# Nanobody mutations against a Euzebya pacifica acetyltransferase

The target was an acetyltransferase from Euzebya pacifica, or possibly one domain of it.

Target sequence: MADVPYPPPPEIVLPHPWVLGEYRLRPPEPRDVPALTEALQSVEVQRFTRVPSPYDVHDAEQYVRSAREGLERGDAIRLLVTDPPGEQLYGACGLEIDWRDGVAELGYWLHANARGRGIATRVGSELCRFGFGLGLGRIHLQAAVNNPGSVEVARRIGFVQEGTLRLAAIDGPAGSTAAPRADMHVFGLLPGELLPVAP

Starting nanobody, numbered sequentially along the chain: QVQLQESGGGLVQAGGSLRLSCAASGSNFEITFMGWYRQAPGKLRELVAAIYGVGGTYYADSVKGRFTISRDNAKNTVYLQMNSLKAEDTAVYYCNARVIEGRSLEDYWGQGTQVTVSS

The two are predicted to dock like this:
């Protein structure tokens, strides 16, 4: 058979409901805007993610629109992590997909009240499994060297550390001119490398 | 190893319908994509319709509204329902499956099934 092109991006259809024990994954909706706006005042989230800073209601509204559009185009999955009824916000996770090479970047953040519970590992693993089910050939993740929680999450999912980018990020809110810079570990995950996750 | 078997092709009058089937068999595989390609004589092979392992579908513009892809997970079989067939749909139709084997994606192809649409 002659070579054929990589498949075009799909319209992504998510499981509904997408429940993982005590957690649910779902797209953000307009009703989530107040909770998102409040949660993203967190200094820790702003330190380790590139959310707009300061974060305001218009940023949350744009995030909600971007999540719907990303699923329709097939190039982004942006989900909230909640309790099973879908009411209490624990954080967010997502894949940013580049279909030119069939790769995606995994990202997530957790609400301060949701940390230390294994949530990131469980939802990150499930999202990677879903991404490989879309036909991705590789998923990658970056974590600041001084963020041992994210490094441990990457290891538990099955990511392999592939290098360290020198001073690749601001260690502080996005755009800060006063914050120091930090090295970033680079992790990769290939199909079949996903580790089992305890229920 | 995965083996794909197409069926359901044949001769049909314009405006008619056919249903193609593609059954996947083998051991130790996880399908991420199953698609139907077609190739008319002298033409390049083109993707017609596809269904992804986690859901979601694709259709070429030339078949939207006329063709429907579906899957029966219990049988590892995908179907292409082809309605309102036109002469330009005449081609050999190939089933393709992309699967995870080890750390890479691998493509498998069926032998092809002929669809001929007479006017």
């Amino acid at each position: 058979m002659a070579d054929v092109p990589y498949p075009p991006p799909p319209e992504i259809v998510l499981p509904h409901p997408w429940v993982l024990g005590e957690y649910r994954l779902r797209p953000p909706e307009p009703r989530d805007v107040p909770a998102l706006t409040e949660a993203l005042q967190s200094v820790e989230v702003q330190r380790f993610t590139r959310v707009p800073s300061p974060y305001d209601v218009h940023d949350a509204e744009q995030y909600v629109r971007s999540a719907r559009e990303g699923l329709e185009r097939g190039d982004a999955i942006r989900l909230l992590v909640t309790d099973p009824p879908g009411e209490q916000l624990y954080g967010a996770c997502g894949l940013e997909i580049d279909w030119r090479d069939g790769v995606a970047e995994l990202g997530y953040w957790l609400h301060a009240n949701a940390r230390g519970r294994g949530i990131a590992t469980r939802v990150g693993s499930e999202l990677c499994r879903f991404g490989f089910g879309l036909g991705l050939g590789r998923i990658h993740l970056q974590a600041a060297v001084n963020n041992p929680g994210s490094v441990e999450v990457a290891r538990r999912i099955g990511f392999v550390q592939e290098g360290t980018l020198r001073l690749a990020a601001i260690d502080g809110p996005a755009g800060s001119t006063a914050a120091p810079r930090a090295d970033m570990h680079v992790f990769g995950l290939l199909p079949g490398e996903l580790l089992p996750v305890a229920p | 190893q995965v083996q794909l078997q197409e069926s359901g092709g044949g001769l049909v009058q314009a405006g008619g319908s056919l249903r193609l089937s593609c059954a996947a068999s083998g051991s130790n595989f996880e399908i991420t994509f199953m698609g139907w390609y077609r190739q008319a004589p002298g033409k390049l092979r083109e993707l017609v319709a596809a269904i992804y392992g986690v859901g979601g579908t694709y259709y070429a513009d030339s078949v939207k509204g006329r063709f429907t892809i579906s899957r029966d997970n219990a049988k590892n079989t995908v179907y292409l329902q082809m309605n309102s067939l036109k002469a330009e749909d005449t081609a050999v139709y190939y089933c393709n499956a992309r699967v995870i084997e080890g750390r890479s994606l691998e493509d498998y192809w069926g032998q092809g099934t002929q669809v001929t649409v007479s006017s």

All structures and binding effects below were predicted by computer, and none was measured.

## Thr32Leu

When Thr32Leu was introduced into the starting nanobody, predicted binding declined. The mutation replaced a small, polar CDR1 side chain with a longer, hydrophobic one. Neither the parent nor the mutant could be placed reliably on the target, so no contact could account for the decline. The starting sequence remained the parent.

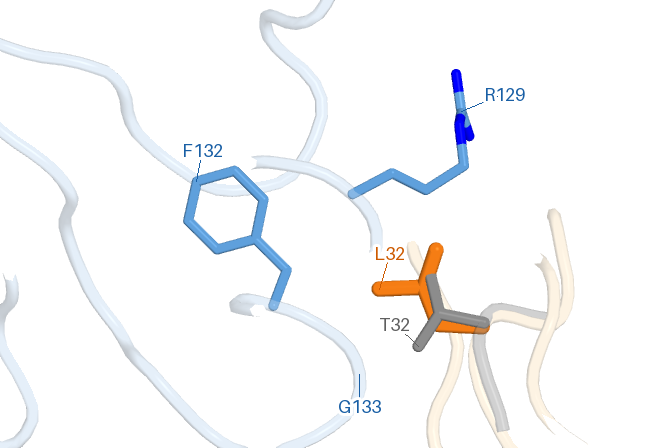
Thr32Leu near target Arg129, Phe132 and Gly133, with the parent laid onto the mutant's pose and the old side chain in gray, the new one in orange and target residues in blue. Each close-up shows one of several predicted models, with close polar atoms joined by dashes; some don't hold up in repeat predictions, and the text doesn't count them.

## Val54His

Predicted affinity for Val54His was compromised. In CDR2, a compact hydrophobic side chain gave way to a larger, polar ring. The binding position was uncertain both before and after, which left the result without a structural explanation. Val54 was kept.

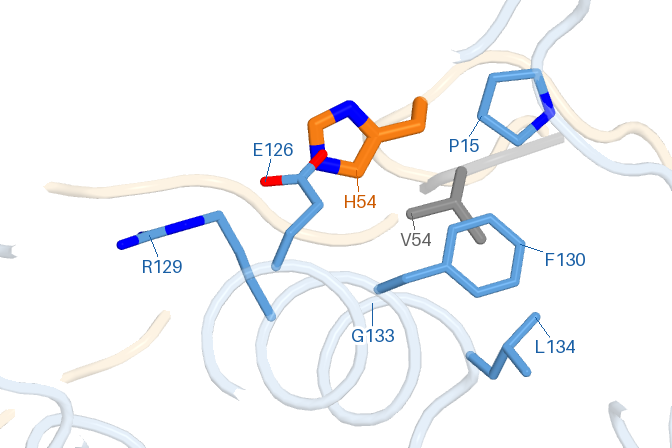
Val54His with target Pro15, Glu126, Arg129, Phe130, Gly133 and Leu134.

## Gly56Arg

Gly56Arg was modeled next, and it appeared to impair binding. Arginine added a long, positively charged side chain to CDR2 and removed some of the backbone freedom that glycine allows. Without a dependable model of either complex, the cost could not be assigned to one effect or the other. The mutation was dropped.

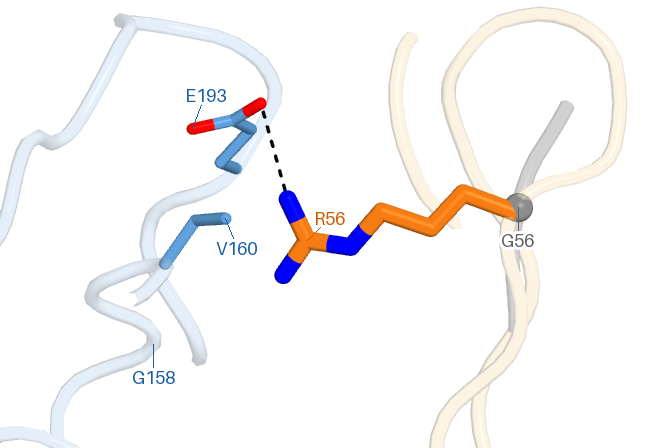
Gly56Arg near target Gly158, Val160 and Glu193, with the parent laid onto the mutant's pose.

## Gly102Arg

The computed call for Gly102Arg was that binding went down. This was the same substitution, now made in CDR3, and again the nanobody found no well-defined site. A loss of loop flexibility was conceivable, but there were no trustworthy contacts to support that reading. The parent was unchanged.

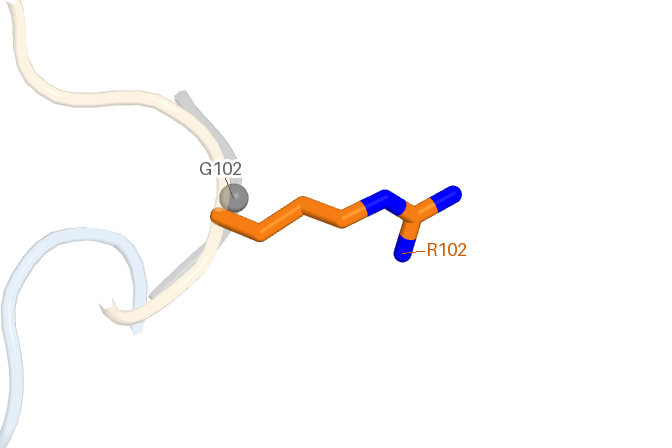
Gly102Arg, with no target residue close enough to be drawn.

## Ile31Thr/Thr32Ile

Ile31Thr/Thr32Ile was predicted to bind about as tightly as the parent. The pair swapped two neighboring CDR1 residues, moving the hydrophobic side chain along by one position while preserving the loop's composition. The placement on the target stayed unresolved, and neither mutation was carried forward.

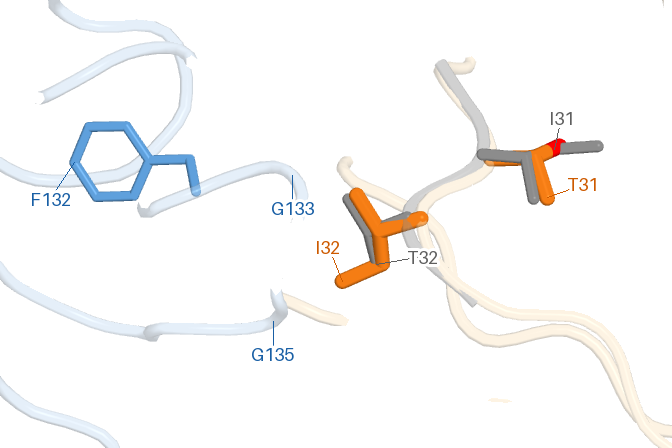
Ile31Thr/Thr32Ile with target Phe132, Gly133 and Gly135.

## Thr32Val/Gly53Ser

The predicted affinity of Thr32Val/Gly53Ser was flagged as sharply up. Unlike its parent, this mutant settled into a credible binding position. Val32 in CDR1 rested against target Gly133, near the end of a helix, and Ser53 in CDR2 just grazed the same residue.

Valine has nearly the shape of threonine, with a methyl group in place of the hydroxyl. It may have suited the bare surface of a glycine, which lets a small nonpolar group approach the backbone closely. Serine made little contact, though it could have restrained the shape of CDR2. Because the mutations came together, neither could be given the credit alone. The double mutant became the parent.

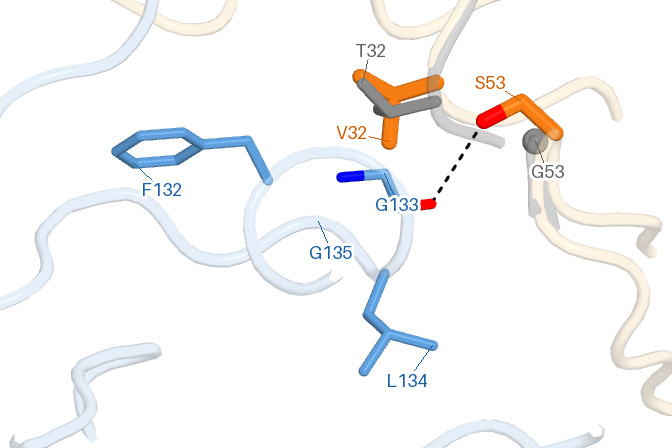
Thr32Val/Gly53Ser with target Phe132, Gly133, Leu134 and Gly135.

## Val54Phe

With Val54Phe in the new parent, predicted binding fell steeply. Val54 had nestled against target Phe130, Gly133 and Leu134, a largely hydrophobic patch on the helix. With phenylalanine there, the nanobody no longer had a reliable position on the target. Both side chains are nonpolar, so size or shape was the likelier problem, with the ring perhaps too bulky for the space that valine filled. Val54 was retained.

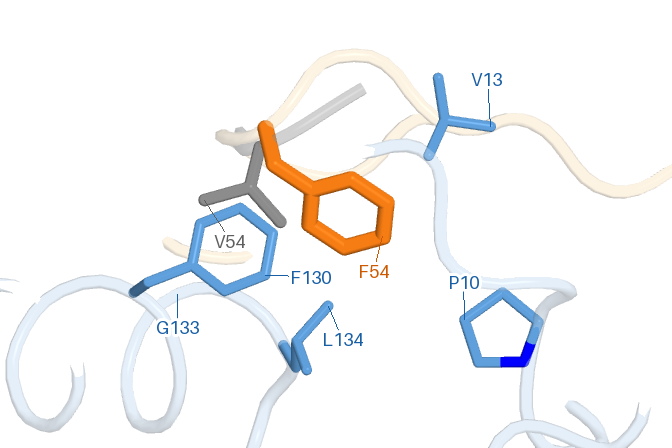
Val54Phe with target Pro10, Val13, Phe130, Gly133 and Leu134.

## Leu105Phe

Leu105Phe improved the computed affinity. In CDR3, Leu105 had lain against target Gly135, Gly137 and Pro191, in the loops beyond the helix. Phe105 kept those contacts and also reached target Leu136. Elsewhere, the nanobody's framework residue Tyr37 came into contact with target Pro5.

A stretch rich in glycine exposes its backbone, and a flat aromatic ring could plausibly cover that surface more fully than a branched leucine while still meeting the proline. Phe105 was carried forward.

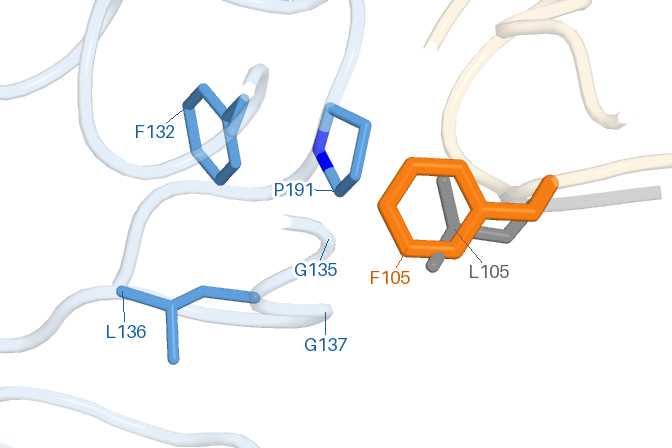
Leu105Phe with target Phe132, Gly135, Leu136, Gly137 and Pro191.

## Val32Leu/Arg103Asn

Val32Leu/Arg103Asn appeared to impair binding severely in the model. Leu32 kept the contact that valine had made with target Gly133 and extended to Gly135. In CDR3, Asn103 touched target Leu190, as arginine had. The nanobody's framework Trp109 also picked up target Met1.

The contacts therefore did not explain the loss. Leucine at position 32 had also fared poorly in the starting sequence, which hinted that it fitted badly there, but the shorter, uncharged Asn103 could have contributed too. Both mutations were discarded.

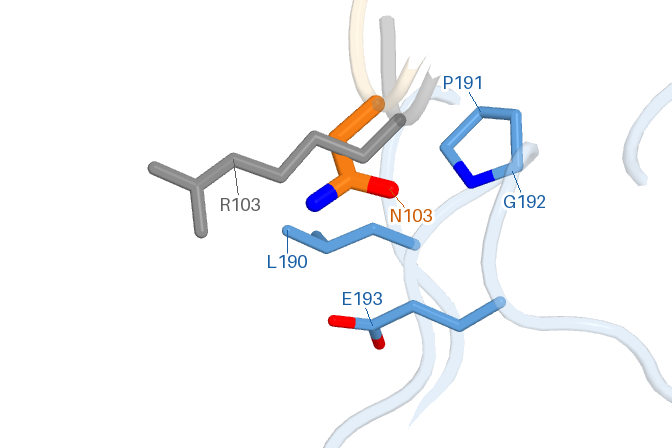
The Arg103Asn mutation with target Leu190, Pro191, Gly192 and Glu193.

## Tyr52Trp

For Tyr52Trp, the prediction was that binding went up. Tyr52 in CDR2 had contacted target Pro10 and Leu134. Trp52 held on to both and added target Pro7, spanning more of the gap between the proline-rich N-terminal segment and the helix. Proline rings sit well against aromatic faces, and the broader indole probably offered them more surface. This mutant became the parent.

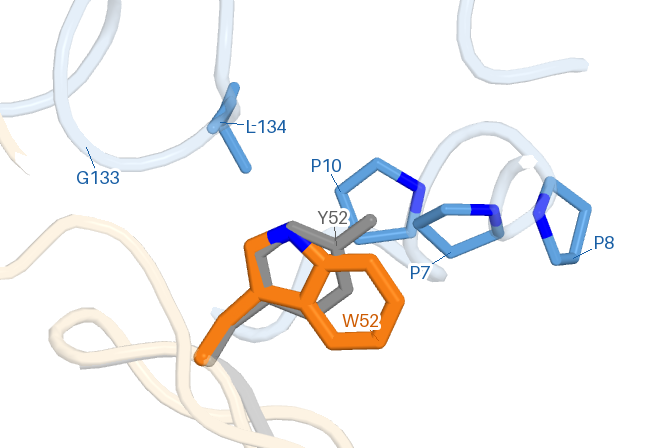
Tyr52Trp with target Pro7, Pro8, Pro10, Gly133 and Leu134.

## Ile100Tyr/Arg103Trp

Ile100Tyr/Arg103Trp was predicted to be a much looser binder than the parent. In CDR3, Ile100 had touched target Pro191. Tyr100 kept that contact, reached target Phe132 and formed a hydrogen bond to the backbone of target Leu136. Trp103 lay against target Leu190, like the arginine before it.

Meanwhile, the nanobody's Phe105 lost its contacts with target Leu136 and Pro191. These were the same residues that Tyr100 engaged, which suggested that the new ring competed with Phe105 for space. The effect of Trp103 could not be separated out, and the pair was not kept.

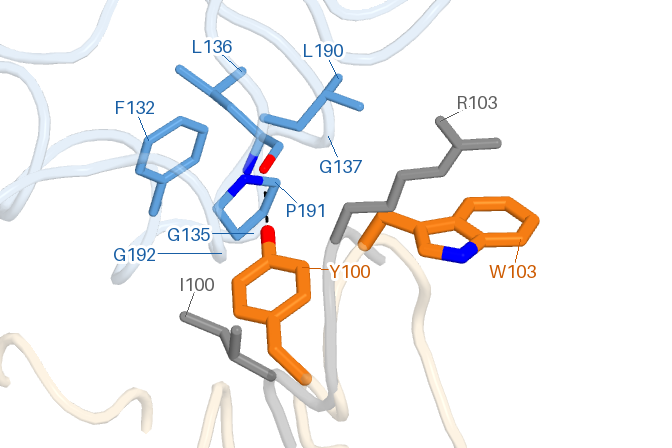
Ile100Tyr/Arg103Trp with target Phe132, Gly135, Leu136, Gly137, Leu190 and Pro191.

## Arg103Gly

The affinity flag for Arg103Gly was down in the prediction. Arg103 had leaned on target Leu190, whereas glycine lost that contact and only brushed target Pro191 and Gly192. The long hydrocarbon stem of arginine can serve as a nonpolar surface, and its removal probably left the leucine uncovered. A more flexible CDR3 may have added to the cost. Arg103 stayed.

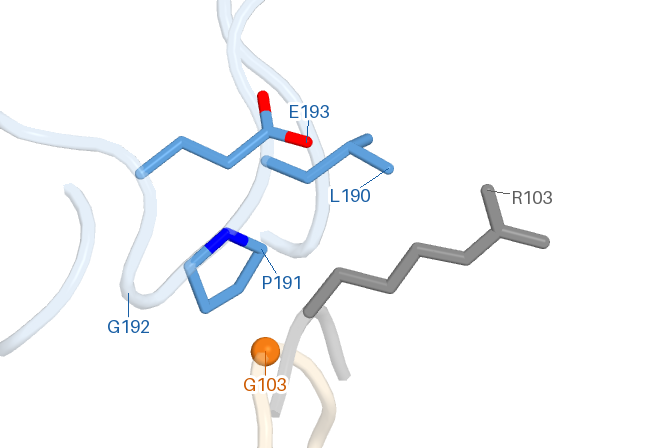
Arg103Gly with target Leu190, Pro191, Gly192 and Glu193.

## Arg103Tyr

When Arg103Tyr was introduced, predicted binding held roughly steady. Tyr103 preserved the contact with target Leu190 and also touched target Glu193, with no net benefit. Taken with the glycine mutant, this suggested that the position benefited from a substantial side chain against Leu190 but did not require a positive charge. The parent kept its arginine.

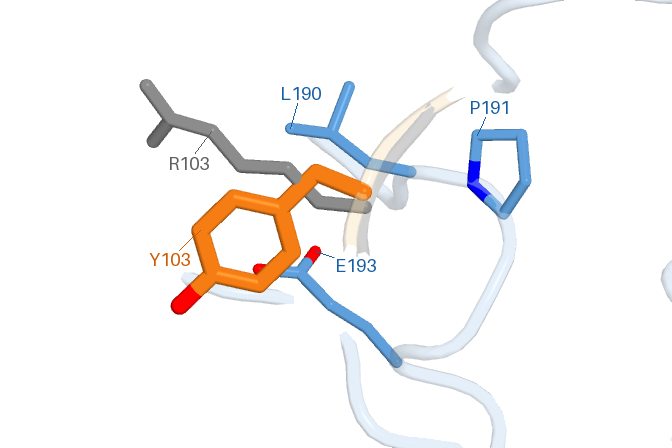
Arg103Tyr with target Leu190, Pro191 and Glu193.

## Phe33Trp/Phe105Ile

Predicted affinity for Phe33Trp/Phe105Ile was badly compromised. In CDR1, Trp33 contacted target Pro7, just as phenylalanine had. Ile105 still touched target Gly135 and Pro191 but no longer reached Leu136 or Gly137, and the nanobody's Tyr37 lost its packing against target Pro5.

New contacts appeared elsewhere without making up the difference. The nanobody's Arg98 lay against target Tyr6 and hydrogen bonded to it, and its Arg103 formed a salt bridge with target Glu193. Poorer coverage of the glycine-rich loop was a plausible cause, in line with the earlier preference for phenylalanine over leucine, although Trp33 could have shared the blame. Neither mutation was retained.

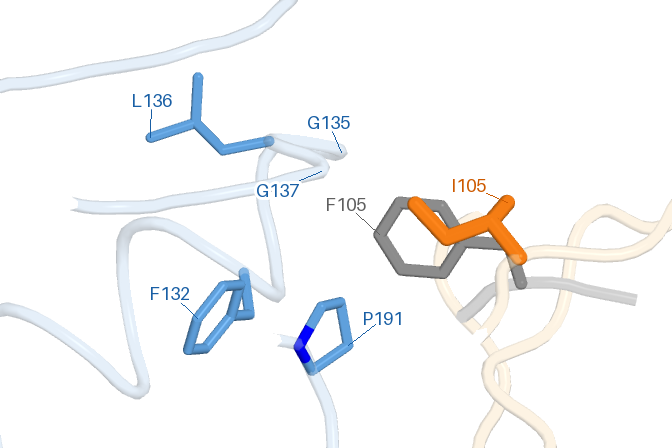
The Phe105Ile mutation with target Phe132, Gly135, Leu136, Gly137 and Pro191.

## Trp52His

Trp52His, as modeled, weakened binding greatly. His52 still touched target Pro10 and Leu134, but the contact with target Pro7 was gone. Tyrosine had lacked that contact too, and histidine is smaller still and more polar. The three residues tried here suggested that this nonpolar site rewarded a broad hydrophobic ring. Trp52 was kept.

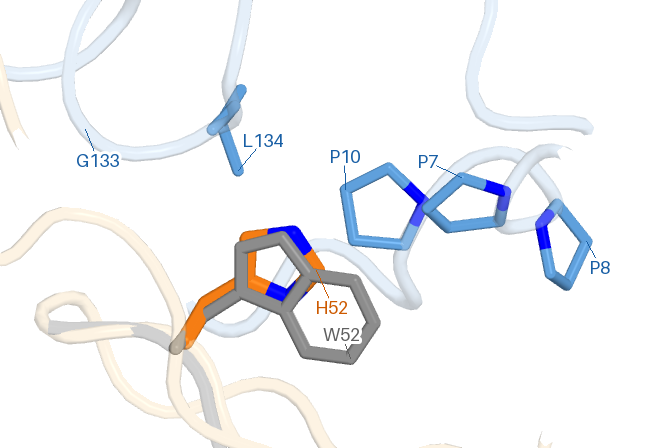
Trp52His with target Pro7, Pro8, Pro10, Gly133 and Leu134.

## Val54Tyr

The computed verdict on Val54Tyr was that binding went down. Tyr54 kept valine's contacts with target Phe130 and Leu134, reached target Val13 and formed a hydrogen bond to the backbone of target Glu11. However, it gave up the contact with target Gly133.

The new interactions apparently did not repay the loss of valine's close fit on the helix. The hydrogen bond might explain why tyrosine cost less than phenylalanine, but the two were tested in different parents. Val54 remained.

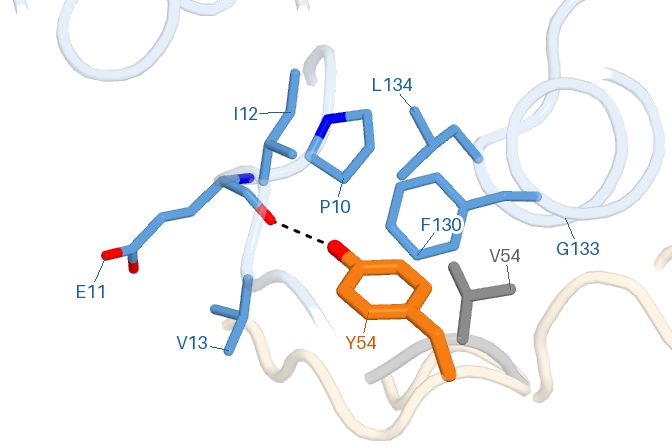
Val54Tyr with target Glu11, Val13, Phe130, Gly133 and Leu134.

## The best design and what the target favors

The best design carried Thr32Val/Tyr52Trp/Gly53Ser/Leu105Phe. It was predicted to bind far better than the starting nanobody, although its modeled interface was only moderately certain.

Final sequence: QVQLQESGGGLVQAGGSLRLSCAASGSNFEIVFMGWYRQAPGKLRELVAAIWSVGGTYYADSVKGRFTISRDNAKNTVYLQMNSLKAEDTAVYYCNARVIEGRSFEDYWGQGTQVTVSS

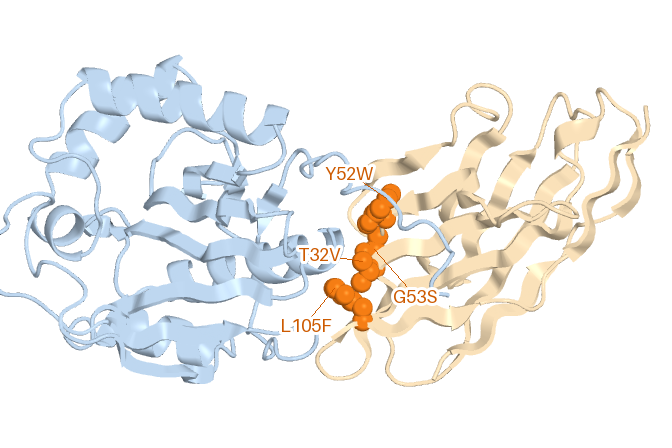
The final complex, with the target in pale blue, the nanobody in pale orange and the side chains that differ from the start as orange spheres.

The predictions favored a mostly nonpolar interface with side chains matched in size to each site. At the target helix, they favored small residues: Val32 and Ser53 by target Gly133, supported only as a pair, and Val54 against target Phe130, Gly133 and Leu134. On either side, they favored broad aromatic rings, with Trp52 linking target Pro7 and Pro10 to Leu134, and Phe105 covering target Gly135, Leu136, Gly137 and Pro191. Ile100 also met target Pro191, and position 103 did about equally well with arginine or tyrosine against target Leu190.

The target's N-terminal segment supplied the rest of the modeled interface. The nanobody's Phe33 and Leu47 met target Pro7, Tyr58 met Pro8, and Arg45 and Trp109 met Val4, while Tyr37 lay against Pro5 and hydrogen bonded to its backbone. None of these was mutated alone, so their importance remained untested.

The predictions argued against rings at nanobody position 54, leucine at 32, histidine at 52 and glycine at 103. Less directly, they disfavored crowding Phe105 with larger CDR3 neighbors or replacing it with an aliphatic residue. Added hydrogen bonds or a salt bridge did not rescue mutants that gave up existing packing, so the models favored preserving the close fit over the target's glycines and prolines first.